An antibody Fv against UPF0250 protein PN36_04485

The binder covers a surface of the bacterial UPF0250 protein PN36_04485 that combines an acidic N-terminal loop, the neighbouring strands and one face of a helix. All structures and binding outcomes here are computed, and none has been measured.

Target sequence: MNDEDIDLFDFPCEFSLKVMGKSADDFEVLIVKIVRRHCQDLGAVTTRSSKGGKYMSVTVAITAQSRIQLDALYTELSGHERVVMVL

Starting Fv: VH: QVQLVQSGPEVKKPGASVKVSCKASGYTFTNYYISWVRQAPGQGLEWLGWINPNSGETNYAQKFQGRVTMTTDTSTSTASMELRSLRSDDTAVYYCARNVKDKLFARFPFGFAALLPWGQGTLVTVSS VL: DIQMTQSPVSLSASVGDRVTITCRASQSIIGILNWYQQKPGRAPKLLIYYNTPLKTGGPSRFSGRGSETEFSLTISSLQPEDFATYYCQQYSNGLFTFGQGTKLEIK

Modelled complex:
Amino acid sequence: MNDEDIDLFDFPCEFSLKVMGKSADDFEVLIVKIVRRHCQDLGAVTTRSSKGGKYMSVTVAITAQSRIQLDALYTELSGHERVVMVL
Amino acid sequence: QVQLVQSGPEVKKPGASVKVSCKASGYTFTNYYISWVRQAPGQGLEWLGWINPNSGETNYAQKFQGRVTMTTDTSTSTASMELRSLRSDDTAVYYCARNVKDKLFARFPFGFAALLPWGQGTLVTVSS
Amino acid sequence: DIQMTQSPVSLSASVGDRVTITCRASQSIIGILNWYQQKPGRAPKLLIYYNTPLKTGGPSRFSGRGSETEFSLTISSLQPEDFATYYCQQYSNGLFTFGQGTKLEIK
Repeated sequence: MNDEDIDLFDFPCEFSLKVMGKSADDFEVLIVKIVRRHCQDLGAVTTRSSKGGKYMSVTVAITAQSRIQLDALYTELSGHERVVMVL
Repeated sequence: QVQLVQSGPEVKKPGASVKVSCKASGYTFTNYYISWVRQAPGQGLEWLGWINPNSGETNYAQKFQGRVTMTTDTSTSTASMELRSLRSDDTAVYYCARNVKDKLFARFPFGFAALLPWGQGTLVTVSS
Repeated sequence: DIQMTQSPVSLSASVGDRVTITCRASQSIIGILNWYQQKPGRAPKLLIYYNTPLKTGGPSRFSGRGSETEFSLTISSLQPEDFATYYCQQYSNGLFTFGQGTKLEIK
């Protein structure tokens, strides 16, 4: 199935990234730093811990300006060793 | 233009079967799954299952396991859904719809899907 | 199985109002939440994909928010064409689940 060819987002668009990784004091700062390399227009940043505290998630609201920008950001985050999952 | 065009209304008695067809146009038929969704009068949307037109693989909602069969004919770009052992509470409008997912989520095979477009719907009336 | 519960079940509002419809998942979902608009006698129409209006020009007054278990659809200034029934939808583990719907009526 060739899902890769469909383009559902209409840019610019509001986009809410959720990034999960192992809990660490610097994880939120790390994620925000990465996101700022790609986007200047950051909205709300919220952080949540899992039950038990092993994992945390950082949610960053952005205005994605283009497919190229969003794909590059998603690629950097999902390939980062500290990141378990990006949504 | 992507279109899904469904067969006409059906009237059936309890215990019978019904087959609804859905002809696709405007895209490569084998590239996207087809879902079937129904809506009883005054009620919400209920998903029945999907079919992969390329492989024939299906996934049915548990409620319909054993009663529903979904098939495709790639030579005519047509999906079909058969519902057997009909009851009066199977009276509904039945829709086909194409499963779509943004390419950002290509690595997630069983998440992030939506339905676009929908067929016009087929009223199936089951009356005793 | 993941159940999606919408609230309110119905809502009366006036043109120009700001309204919010919520959708709650019975367990945390990994995927995204989508929203459909349905007018009487018509097929549902995909309105919001992953909290974002569709590429084909969904009205900017519609927005989606939320993650995990709590999601909302907001219409910032109701127009006459917005009176319809709205459904949320998730897809995870190969299964689609819809909320029960919210009927938005003119006051």

Numbering runs sequentially along each chain and follows no antibody scheme. Binder residues are labelled VH or VL, and unlabelled residues belong to the target.

In the starting model, CDR-H3 reaches from the loop around L8 and F9 to helix residues R67, L70 and Y74. CDR-L2 lies along the same loop and the strand spanning C13 to S16, while CDR-H1 meets the N-terminus. Each round mutates the best design so far, called the template, and is compared with it.

Round 1. Should VH T30S and VH N31R be adopted, the target is predicted to be held about equally tightly. In CDR-H1, VH position 30 has no stable contact as either residue. VH N31 rests against N2, whereas the arginine only grazes M1 through E4, forming no ion pair despite the nearby acids. The salt bridge from VH K101 to D3 also disappears. The template is unchanged.

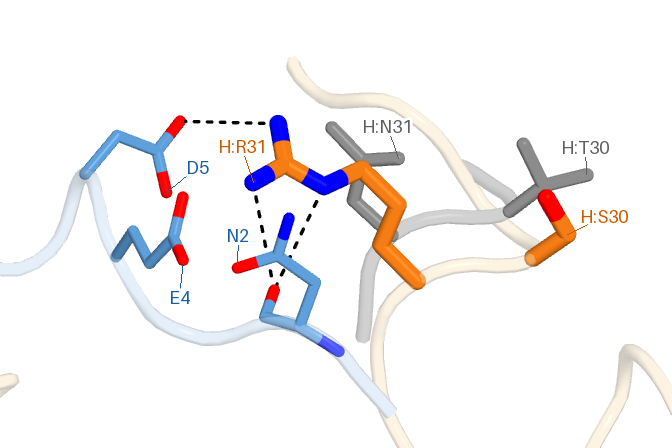
VH N31R and VH T30S near target N2, E4 and D5, with old side chains gray, new ones orange and target residues blue. These views use one predicted model apiece and draw its polar contacts as dashes; the text counts only contacts that most of the models share.

Round 2. For VH N31R with VH F110V, predicted engagement with the target remains roughly steady. Here the arginine trades the N2 contact for a salt bridge and packing with E4, plus a backbone hydrogen bond to D3. VH position 110, in CDR-H3, has no lasting contact before or after. An ion pair on a presumably mobile terminus may be worth little. Neither mutation is kept.

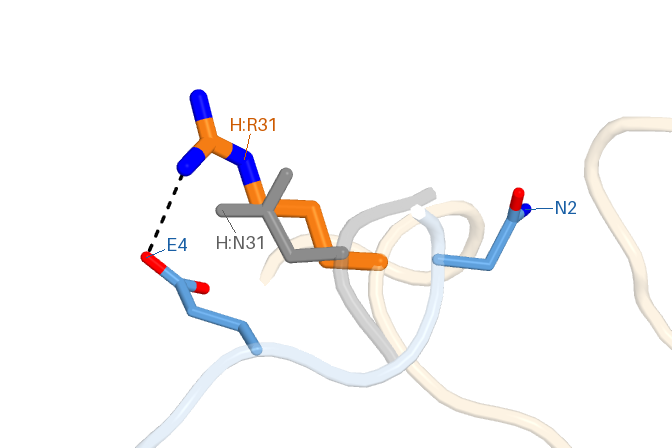
VH N31R with target N2 and E4.

Round 3. In the VH R107S and VL Y50H variant, modelled recognition of the target about equals that of the template. Serine gives up the arginine's hydrogen bonds to Y74, S78 and the V86 backbone. In CDR-L2, histidine still lies against F15 but loses the tyrosine's F9 contact and its bond to the S16 backbone. VH Y32 gains D3 as VH K101 loses its salt bridge there. The contacts do not explain why so many losses are tolerated, and the template stands.

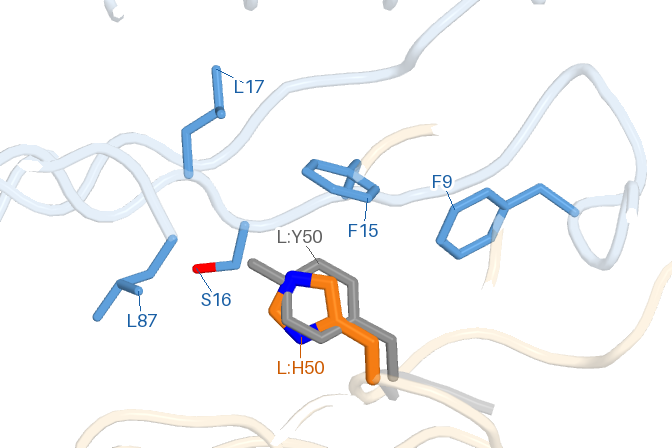
VL Y50H with target F9, F15, S16, L17 and L87.

Round 4. The predicted affinity of VH F105W shows no real departure from the template. This CDR-H3 phenylalanine sits against F9, and the larger indole also reaches F15 and L87. The hydrophobic patch appears to accommodate either ring, although loss of the salt bridge between VH K101 and D3 may offset the added contact. Phenylalanine is retained.

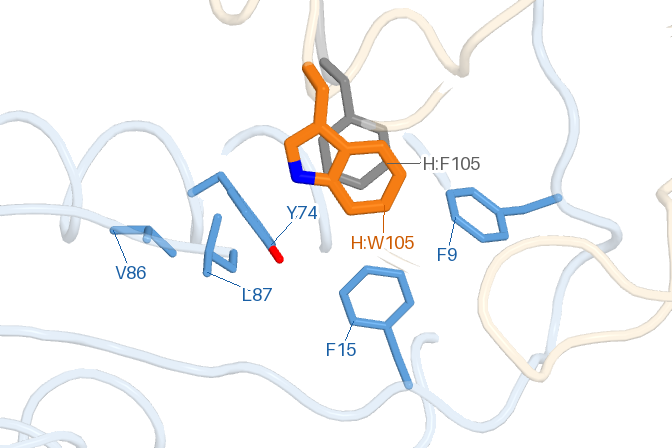
VH F105W with target F9, F15, Y74, V86 and L87.

Round 5. Should VH Y32A and VH D102M be adopted, the target is expected to be held far more weakly. The variant cannot be placed reliably, so its contacts are unknown. In the template, VH Y32 covers I6, while VH D102 in CDR-H3 pairs with R67, bonds to the L8 backbone and lies against L8 and F9. Alanine removes the ring and methionine the charge, and either loss could be responsible. Both are discarded.

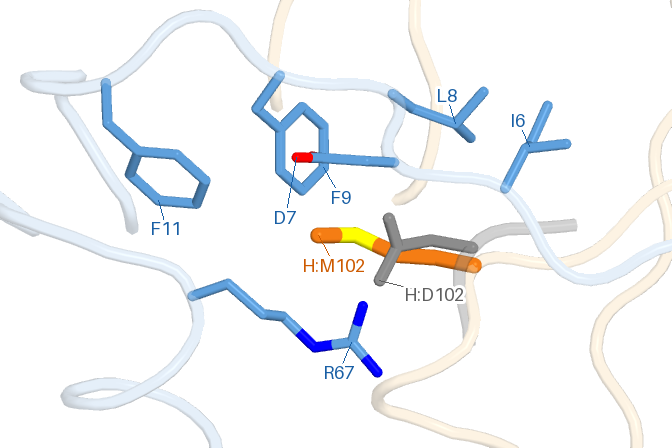
VH D102M with target I6, D7, L8, F9, F11 and R67.

Round 6. For VH N31R with VH P109G, predicted engagement intensifies. The arginine again exchanges N2 for a salt bridge to E4. VH position 109 makes no stable contact as either residue, but neighbouring VH F108 now settles on Y74, T75 and S78. VH V100 eases off L8, and VH K101 loses its D3 salt bridge. Glycine plausibly frees CDR-H3 to lay the phenylalanine on the helix, though this round does not separate the mutations. The pair enters the template.

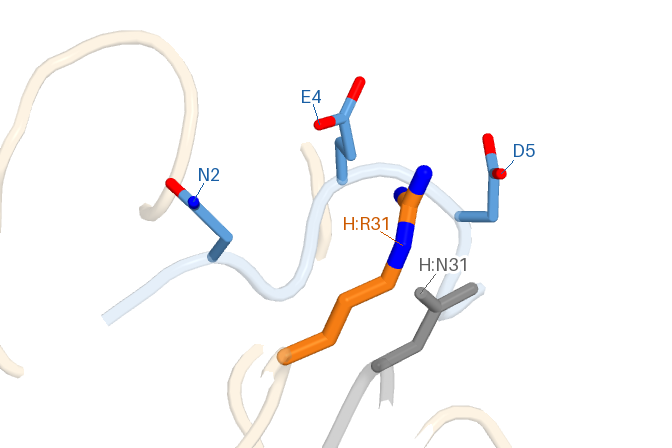
VH N31R with target N2, E4 and D5.

Round 7. In the VH R107K and VL L54F variant, computed recognition is about level with the template. VH R107, now hydrogen-bonded to T75, gives way to a lysine that forms a salt bridge with D71. VL position 54, in CDR-L2, contacts L8 as either leucine or phenylalanine. Each mutation preserves the character of its side chain, which may explain the tolerance. Neither is carried forward.

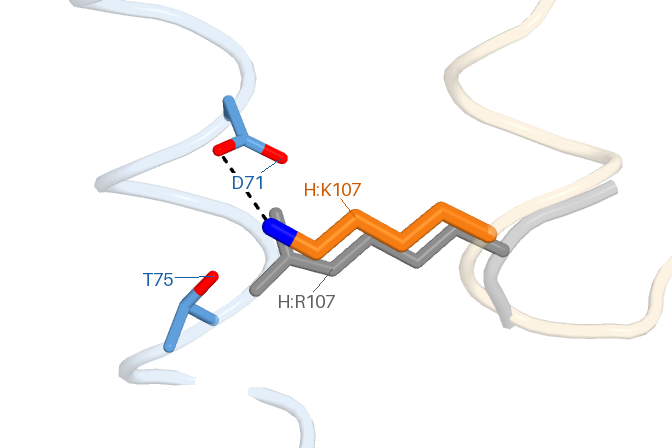
VH R107K with target D71 and T75.

Round 8. Predicted affinity for VH K101G with VL Y91F declines from the template. The CDR-H3 lysine rests on M1, whereas glycine only skims I6 and L8. In CDR-L3, the tyrosine's faint M1 contact vanishes. Hydrophobic contacts also shift: VH F108 moves from T75 to V86, VH F110 and VH F112 lose V86 and L87 respectively, and VH F105 and VL I30 gain L87 and M85. A loosened CDR-H3 is one possible cause, but neither mutation is isolated. Both are dropped.

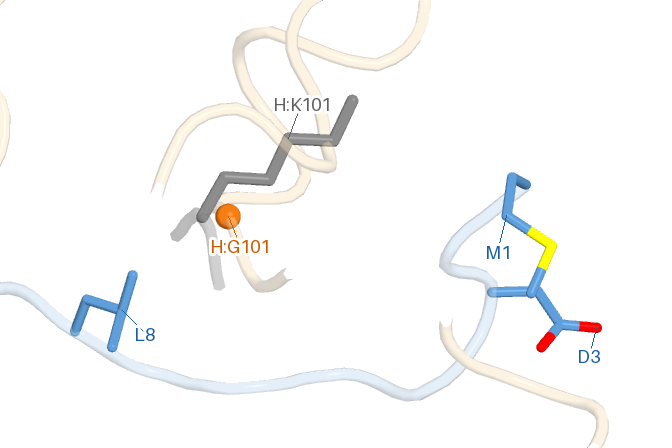
VH K101G with target M1, D3 and L8.

Round 9. Should VH R107N be adopted, the target is predicted to be held more weakly. Asparagine loses the hydrogen bond to T75, VH F108 withdraws from T75 and S78, and VH F105 leaves F15. A long, basic side chain may help seat this version of the loop. Serine is tolerated in round 3, alongside another mutation and before VH F108 engages, so the need seems to depend on context. Arginine stays.

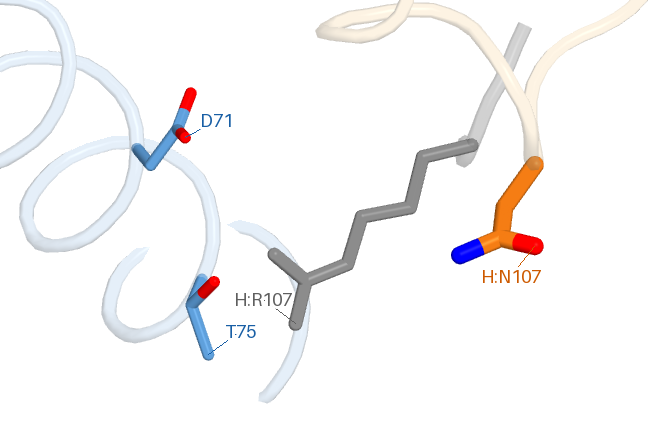
VH R107N with target D71 and T75.

Round 10. With VH V100N, predicted engagement fades sharply, and no dependable binding geometry emerges. The valine, near the start of CDR-H3, makes only marginal contact with L8, too little to explain the effect. Its branched, nonpolar side chain may support the loop in a way that a polar amide cannot. The mutation is rejected.

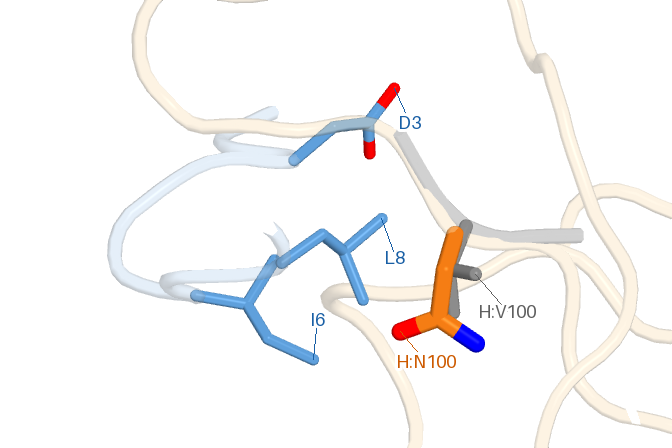
VH V100N with target D3, I6 and L8.

Round 11. In the VH V100N and VL L54P variant, modelled recognition is poorer than in the template. Asparagine brushes I6 and L8, and proline reduces the leucine's packing on L8 to a light touch on L8 and D10. VH F105 and VH F110 lose F15 and V86, while the gains include a salt bridge from VH K103 to D7. Why the decline is milder than with VH V100N alone is unclear. The template is retained.

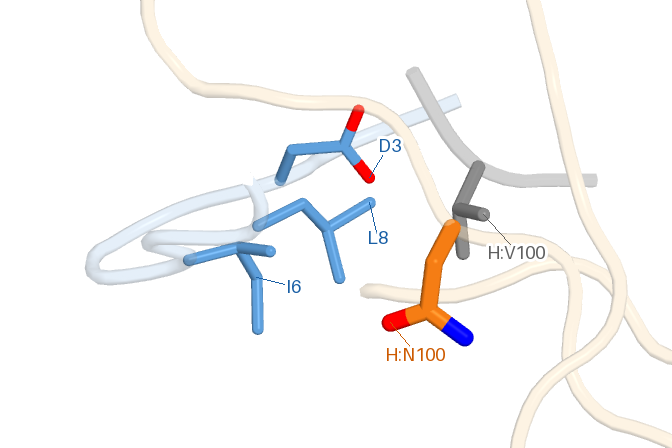
VH V100N with target D3, I6 and L8.

Round 12. The computed affinity of VL I30L is essentially that of the template. Both isomers contact L87 from CDR-L1, suggesting that this spot accepts an aliphatic side chain with either branching pattern. Isoleucine remains.

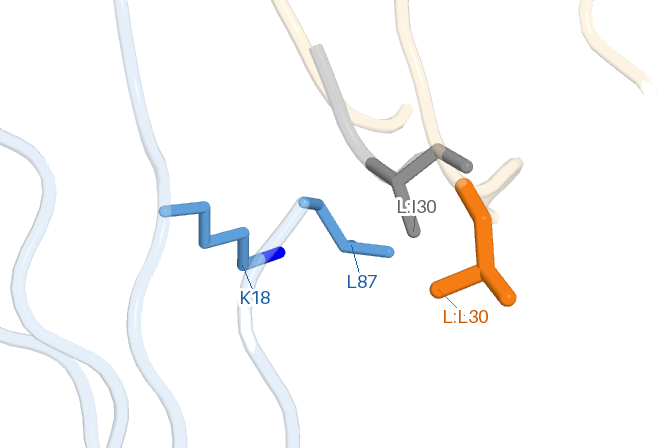
VL I30L with target K18 and L87.

Round 13. Should VH F110V be adopted, the target is expected to be held more tightly. Phenylalanine here spans M85, V86 and L87, while valine contacts only L87. The smaller footprint does not explain the gain, though a compact side chain may fit with less strain. This variant differs from that of round 2 only by VH P109G, so valine appears to help when glycine precedes it. VH F110V joins the template.

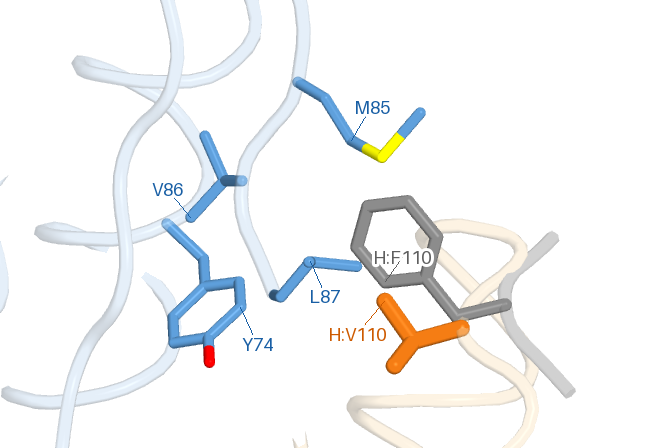
VH F110V with target Y74, M85, V86 and L87.

Round 14. With VL P53R, predicted engagement falls steeply, leaving no trustworthy model of the complex. The proline only grazes L8 and D10, but lies between VL T52 and VL K55, which both bond to the target backbone in the starting model. Its ring may hold CDR-L2 in shape, or arginine may simply be too bulky. Proline is kept.

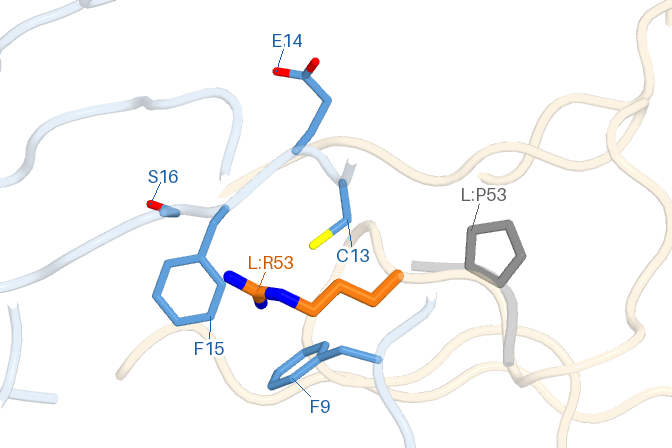
VL P53R, laid onto the earlier design's pose, with target F9, C13, E14, F15 and S16.

Round 15. In the VH D102N variant, computed recognition is far poorer than in the template, and the binder's position is uncertain. The aspartate pairs with R67 and bonds to the backbone of L8 and F9, despite lying near the like-charged D7. Asparagine preserves size but removes charge. Together with round 5, this suggests that the carboxylate is an anchor whose benefits outweigh that repulsion. Aspartate stays.

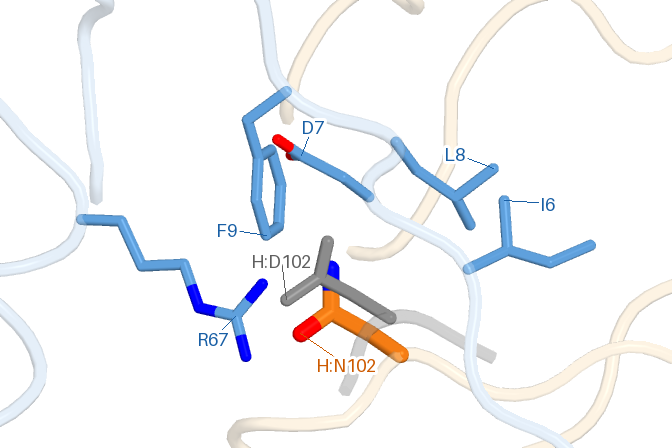
VH D102N with target I6, D7, L8, F9 and R67.

Round 16. Predicted affinity for VH T30S with VL I32Y improves on the template. Neither new residue contacts the target consistently, and the slight S16 contact of VL I32 in CDR-L1 is lost. Elsewhere, VH R107 gains a salt bridge to D71, and VH D102 stops packing against L8. The benefit may be an indirect adjustment of the loops and cannot be assigned to either mutation. Both enter the template.

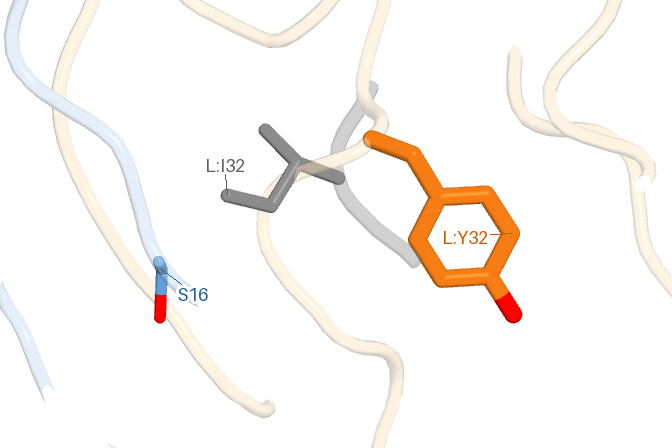
VL I32Y with target S16.

Round 17. Should VH N52D and VL P53R be adopted, the target is predicted to be held far more weakly. VH N52, in CDR-H2, has no stable target contact, VL P53 lightly touches L8 and D10, and the variant yields no reliable arrangement. VL P53R alone produces such a loss in round 14, so the aspartate's own effect is unknown. Neither is kept.

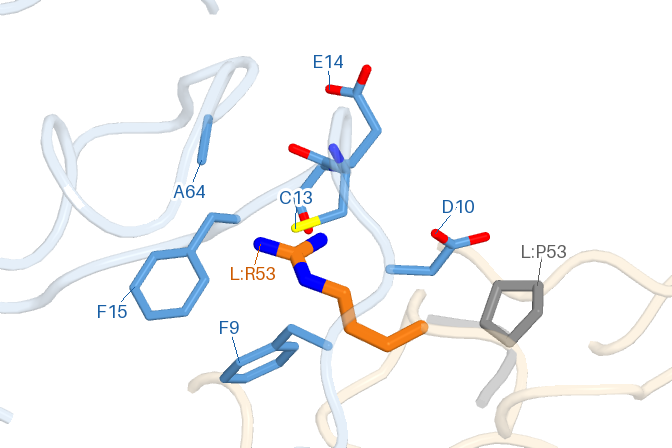
VL P53R, laid onto the earlier design's pose, with target F9, D10, C13, E14, F15 and A64.

The best design overall is that of round 16, carrying VH T30S, N31R, P109G and F110V together with VL I32Y. Its predicted binding is far better than that of the starting Fv, with moderate confidence in the modelled interface.

Final Fv: VH: QVQLVQSGPEVKKPGASVKVSCKASGYTFSRYYISWVRQAPGQGLEWLGWINPNSGETNYAQKFQGRVTMTTDTSTSTASMELRSLRSDDTAVYYCARNVKDKLFARFGVGFAALLPWGQGTLVTVSS VL: DIQMTQSPVSLSASVGDRVTITCRASQSIIGYLNWYQQKPGRAPKLLIYYNTPLKTGGPSRFSGRGSETEFSLTISSLQPEDFATYYCQQYSNGLFTFGQGTKLEIK

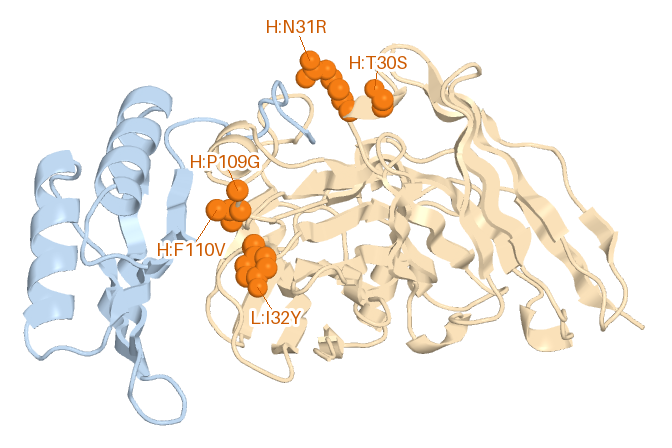
The final complex, with the target pale blue, the binder pale orange and side chains that differ from the start as orange spheres.

Against this target, the predictions favor an aspartate at VH 102, bridging R67 and the backbone of L8 and F9. Hydrophobic side chains surround it: VH L104 on F15, L70 and Y74, and aromatic rings at VH 105, VL 49 and VL 50 around F9. VL T52 and VL K55 add backbone hydrogen bonds, and the lysine also pairs with D7.

Along the helix, the models favor a long, basic residue at VH 107 near D71 and phenylalanine at VH 108 on Y74, T75 and S78, followed by glycine and a compact valine. Aliphatic residues at VH 110 and VL 30 suit L87. The salt bridge from VH R31 to E4 does not persist in the final model and seems secondary.

The predictions argue against neutralizing VH D102, placing asparagine at VH 100 or VH 107, and replacing VL P53 with arginine. Residues that scarcely touch the target can still matter, probably by shaping the loops, and extra contact alone does not ensure stronger predicted binding.